The target is the tail terminator.

Target sequence: MTEYEYPPGVQVIIQHLKTIGFEVRNERPPESPLPFATVHRVGGGEDEAGITDEGRYAILVFGSSQEEVDTATQKVVRRMKKLAFAGQEKVIIGGKAYFADGARKREERPIDNLDNAIPRRFFGTSLMYDVPMRIVAA

Starting binder sequence: DRARDLYNQLRKALRNNADPETVLKLLKRLVKAFKDSFDSGNPISHRKLHRLFKILFKKYGPKYKPELFEIYDEFIKAIQ

Every structure and binding effect described here was predicted by computation, not measured.

## Variant 1

The starting binder, the first reference, received F to L at position 53, K to E at 58 and D to E at 73. F53 had grazed target I51, K58 had formed a salt bridge with target E48, and D73 had hydrogen-bonded to target T2 and Y4. What these swaps did to predicted binding was weaken it. No reliable pose emerged. E58 may have repelled target E48, but no swap was tested alone.

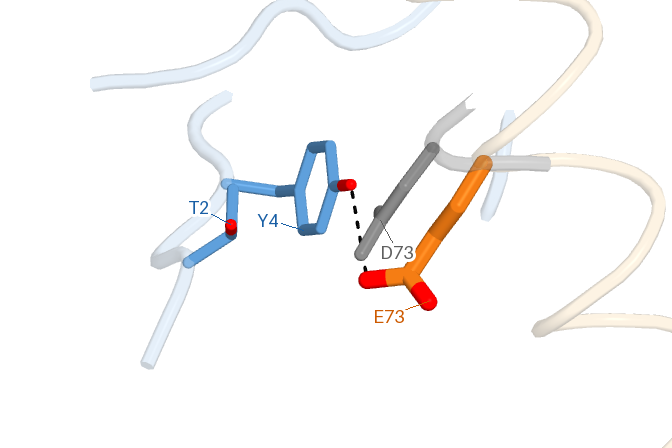
D to E at binder position 73 beside target T2 and Y4, with the old side chain gray, the new one orange and target residues blue. Throughout, dashed lines are the polar contacts of just the one model drawn; some don't hold up in repeat predictions, and the text doesn't count them.

## Variant 2

The swaps were R to Q at position 47 and F to E at 69. R47 had paired with target D101 and hydrogen-bonded to the backbone of A84 and A100; F69 had rested on target M1, Y4 and I51. Carrying both, the binder was predicted to attach less firmly. Its placement was uncertain. Either losing the salt bridge or putting a charge against a hydrophobic patch could have been responsible.

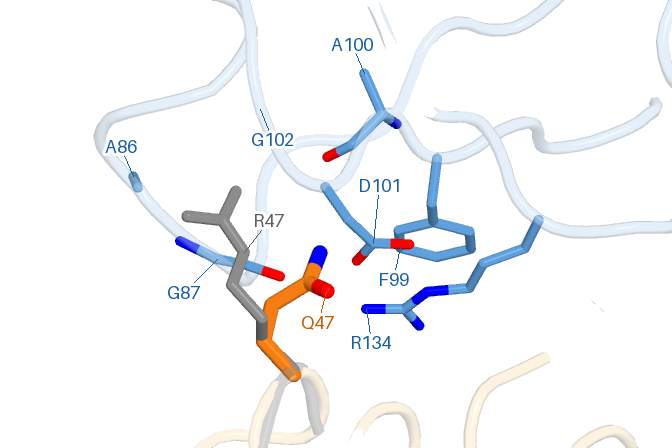
R to Q at position 47, overlaid on the reference pose near target D101 and R134.

## Variant 3

Y to K at position 72 replaced a ring on the binder's fourth helix that lay against target Y4, I51 and I135. Per the model, binding fell below the reference. No dependable pose was found. A flexible, charged lysine probably covered this hydrophobic surface poorly.

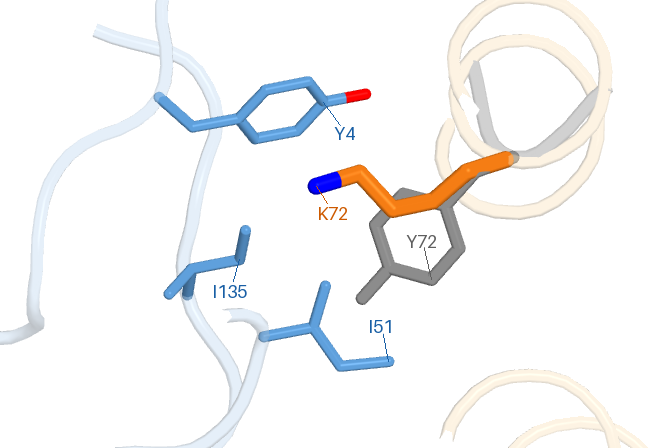
Y to K at position 72, overlaid on the reference pose near target Y4, I51 and I135.

## Variant 4

H to W at position 50 came with F to M at 57, both on the third helix. H50 had touched target I51 and R134 and hydrogen-bonded to T52; F57 had covered target A49 and I51. The pair's predicted effect was to weaken binding. The complex had no clear arrangement. Tryptophan may have been too bulky, though methionine's share was unknown.

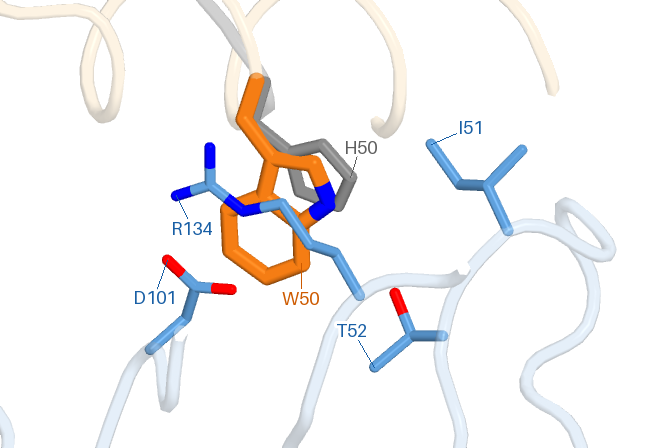
H to W at position 50 among target I51, T52, D101 and R134.

## Variant 5

H to Y at position 50 alone replaced the histidine that met target I51, T52 and R134. With it, the binder was expected to attach about as firmly as the reference. Y50 preserved those contacts, reached target D101 and hydrogen-bonded to the I51 backbone, while binder K54 lost its salt bridge to target E54. Gains and losses may have cancelled, and the swap was not kept.

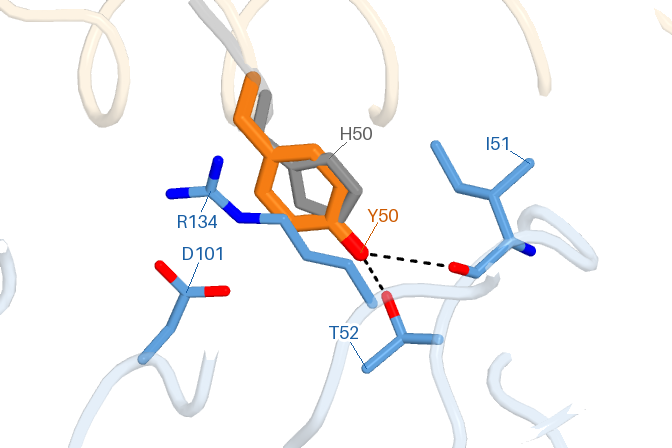
H to Y at position 50 among target I51, T52, D101 and R134.

## Variant 6

H to Y at position 50 was joined by K to L at 54 and K to I at 58. Besides H50's bond to target T52, this touched the lysines' salt bridges to target E54 and E48. Modelled binding moved neither clearly up nor down. Y50 still bonded to T52, L54 lay on target I51, and I58 on target E48 and A49. Nonpolar packing apparently could stand in for the salt bridges. The reference stayed unchanged.

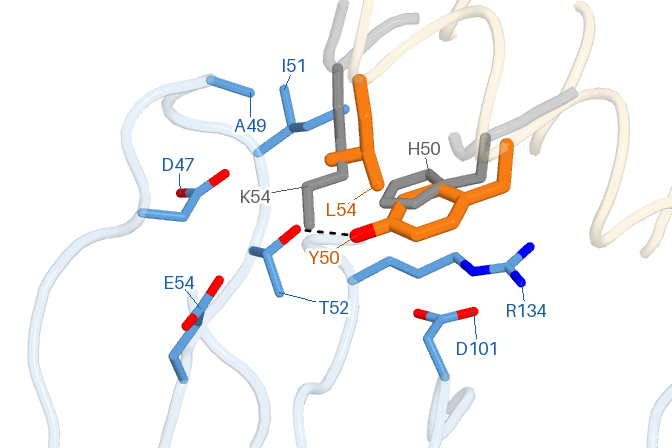
H to Y at position 50 and K to L at 54 near target I51, T52 and E54.

## Variant 7

This variant combined H to E at position 46, R to Y at 47 and P to S at 66. H46 had touched target F99 and hydrogen-bonded to R134, R47 had paired with target D101, and P66 had no stable contact. What the swaps did to computed binding was weaken it. The pose was unresolved. As in variant 2, losing R47 was a plausible but unisolated cause.

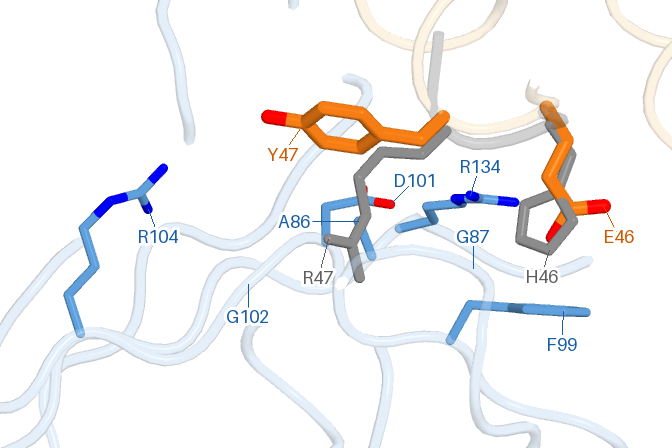
H to E at position 46 and R to Y at 47 near target F99, D101 and R134.

## Variant 8

Y to I at position 72 put a branched hydrocarbon where the ring had met target Y4, I51 and I135. Carrying it, the binder was predicted to hold less firmly. It could not be placed reliably. Taken with the lysine result, this suggested that the site needed tyrosine's broad shape, not just hydrophobicity.

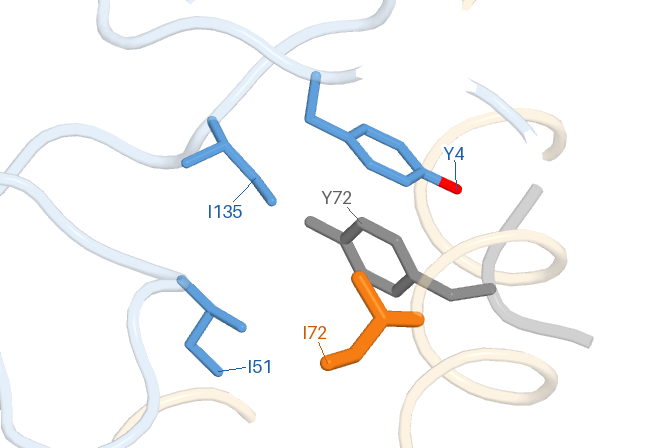
Y to I at position 72 beside target Y4, I51 and I135.

## Variant 9

F to I at position 69 removed the ring that contacted target M1, Y4 and I51. Per the model, binding dropped relative to the reference. No trustworthy pose resulted. Isoleucine, short and branched near the backbone, may not have reached across the patch.

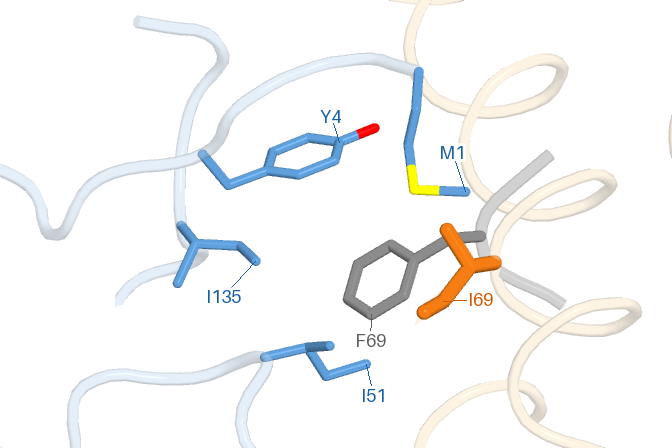
F to I at position 69 near target M1, Y4, I51 and I135.

## Variant 10

H to Y at position 46 enlarged the residue that lay on target F99 and hydrogen-bonded to R134. The swap's predicted effect was weaker binding. The binder's position was left uncertain. Tyrosine may have been too long to keep the bond to R134.

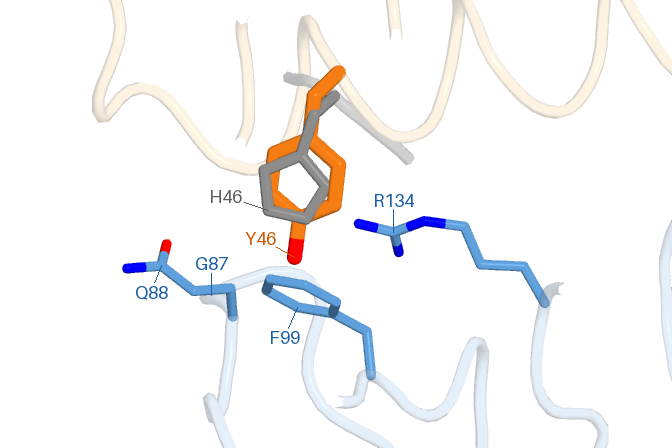
H to Y at position 46 near target F99 and R134.

## Variant 11

The swaps were F to I at position 57 and F to M at 69. The first ring had covered target A49 and I51, the second target M1, Y4 and I51. Carrying both, the binder was predicted to attach more firmly, and it became the reference. I57 retained its predecessor's contacts, M69 kept Y4 and I51, and binder K65 gained a hydrogen bond to the target A49 backbone. Slimmer side chains may have let the helices settle, with methionine offering reach that isoleucine lacked at 69. Neither swap could be credited alone.

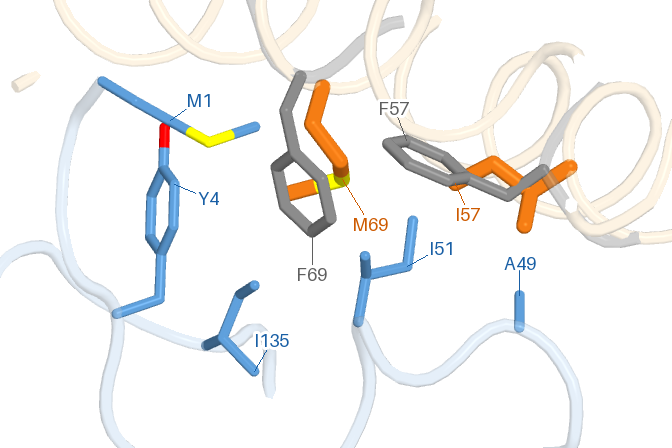
F to I at position 57 and F to M at 69 near target Y4, A49 and I51.

## Variant 12

I to Q at position 76 changed a fourth-helix residue that had only brushed target Y4. Modelled binding moved sharply upward, making this the reference. Q76 packed against Y4 and hydrogen-bonded to the backbone of target I135. Glutamine's length and amide tip probably turned a marginal contact into an anchor.

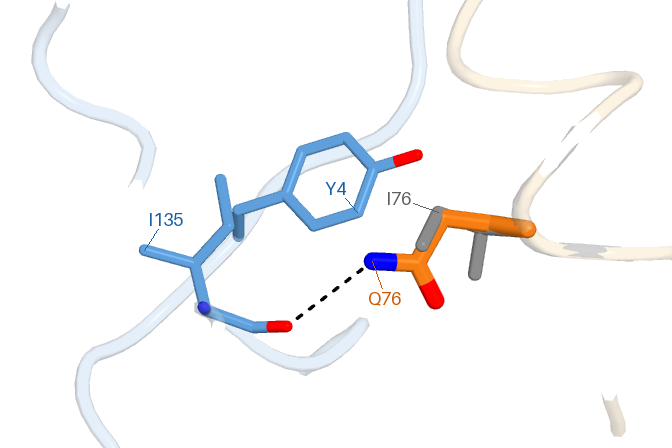
I to Q at position 76 beside target Y4 and I135.

## Variant 13

I to A at position 57 came with K to F at 58 and K to M at 65. I57 had touched target A49 and I51, K58 target E48, and K65 had bonded to the A49 backbone. What these swaps did to predicted binding was weaken it greatly. No convincing pose remained. Alanine offered less packing and methionine could not donate the hydrogen bond, so the hold on this target loop probably loosened.

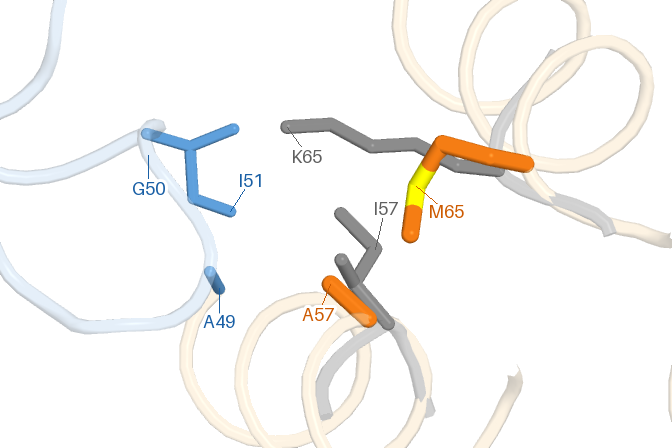
I to A at position 57 and K to M at 65, overlaid on the reference pose near target A49, G50 and I51.

## Variant 14

The swaps were H to S at position 46, K to R at 65 and Q to A at 80. H46 had met target F99 and R134, K65 the target A49 backbone, and Q80 had bonded through its own backbone to target K90. With them, the binder was expected to attach more firmly, and it became the reference. S46 left F99 but still hydrogen-bonded to R134, R65 and A80 kept their predecessors' bonds, and binder H50 gained one to the target I51 backbone. Small serine may have allowed a closer fit, but the swaps' effects were not separated.

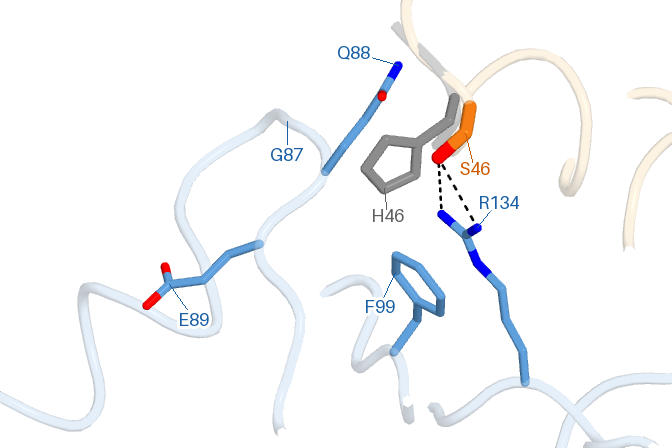
H to S at position 46 near target F99 and R134.

## Variant 15

K to L at position 58 accompanied R to Y at 65. K58 had lain against target E48 and A49, and R65 had bonded to the A49 backbone. Per the model, binding fell far below the reference. L58 kept the packing, but Y65 made no lasting contact and binder A80 lost its bond to target K90. Position 65 was the likelier cause, since variant 6 had tolerated a nonpolar residue at 58.

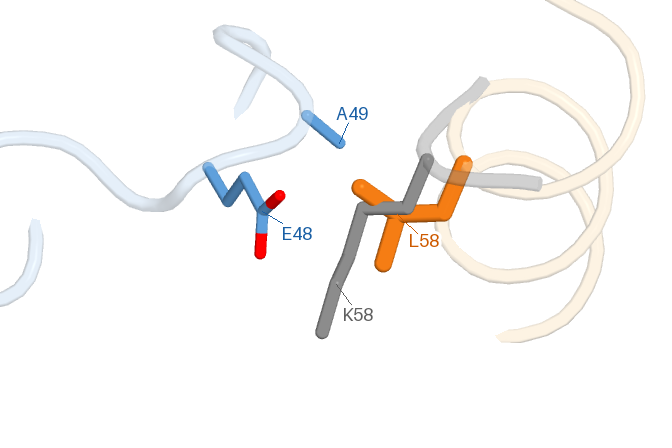
K to L at position 58 beside target E48 and A49.

## Variant 16

S to Y at position 46 replaced the serine that hydrogen-bonded to target R134. The predicted effect was to weaken binding greatly. Y46 leaned on R134 without that bond. Binder K58 regained its salt bridge to target E48, but H50 lost its bond to the target I51 backbone and I79 its bond to target K90. As in variant 10, tyrosine seemed too large, perhaps displacing the binder.

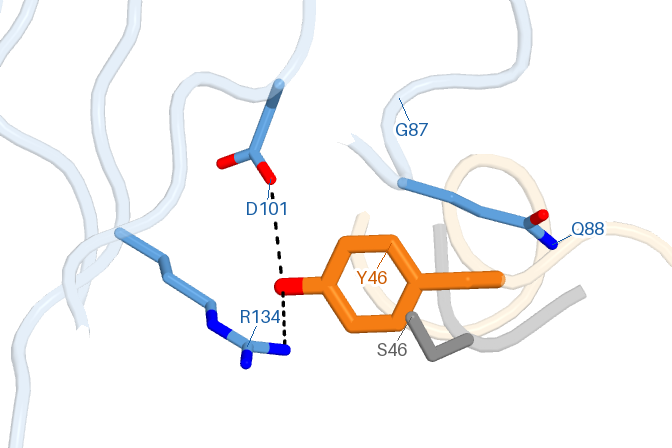
S to Y at position 46 near target D101 and R134.

## What the predictions favored

The best design was variant 14, with a confidently modelled interface and far stronger predicted binding than the start. It carried S46, I57, R65, M69, Q76 and A80.

Final binder sequence: DRARDLYNQLRKALRNNADPETVLKLLKRLVKAFKDSFDSGNPISSRKLHRLFKILIKKYGPKYRPELMEIYDEFQKAIA

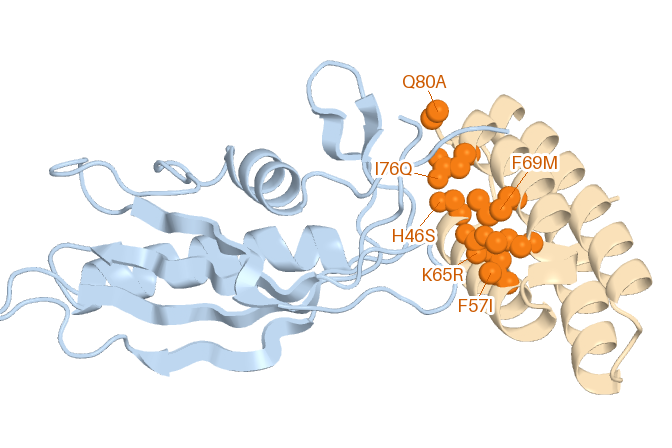
The final complex, with the target pale blue, the binder pale orange and side chains that differ from the start as orange spheres.

The predictions favored nonpolar cover from the binder's third and fourth helices over target Y4, A49, I51 and I135: isoleucine at 57, methionine at 69 and tyrosine at 72.

Around that patch, they favored hydrogen bonds to the target's backbone. Glutamine at 76, reaching I135, gave the clearest single gain, and lysine or arginine at 65 reached A49. Position 46 suited a compact polar residue facing target R134, and 50 took histidine or tyrosine beside target T52. Binder R47 against target D101 and D73 against target Y4 looked worth keeping, though neither was changed alone. The original salt bridges from binder positions 54 and 58 appeared replaceable.

The swaps to avoid, by these predictions, were tyrosine at 46, lysine or isoleucine at 72, and isoleucine at 69. With less certainty, because they came in combinations, the same went for tryptophan at 50, alanine at 57, glutamate at 58 or 69, and methionine or tyrosine at 65.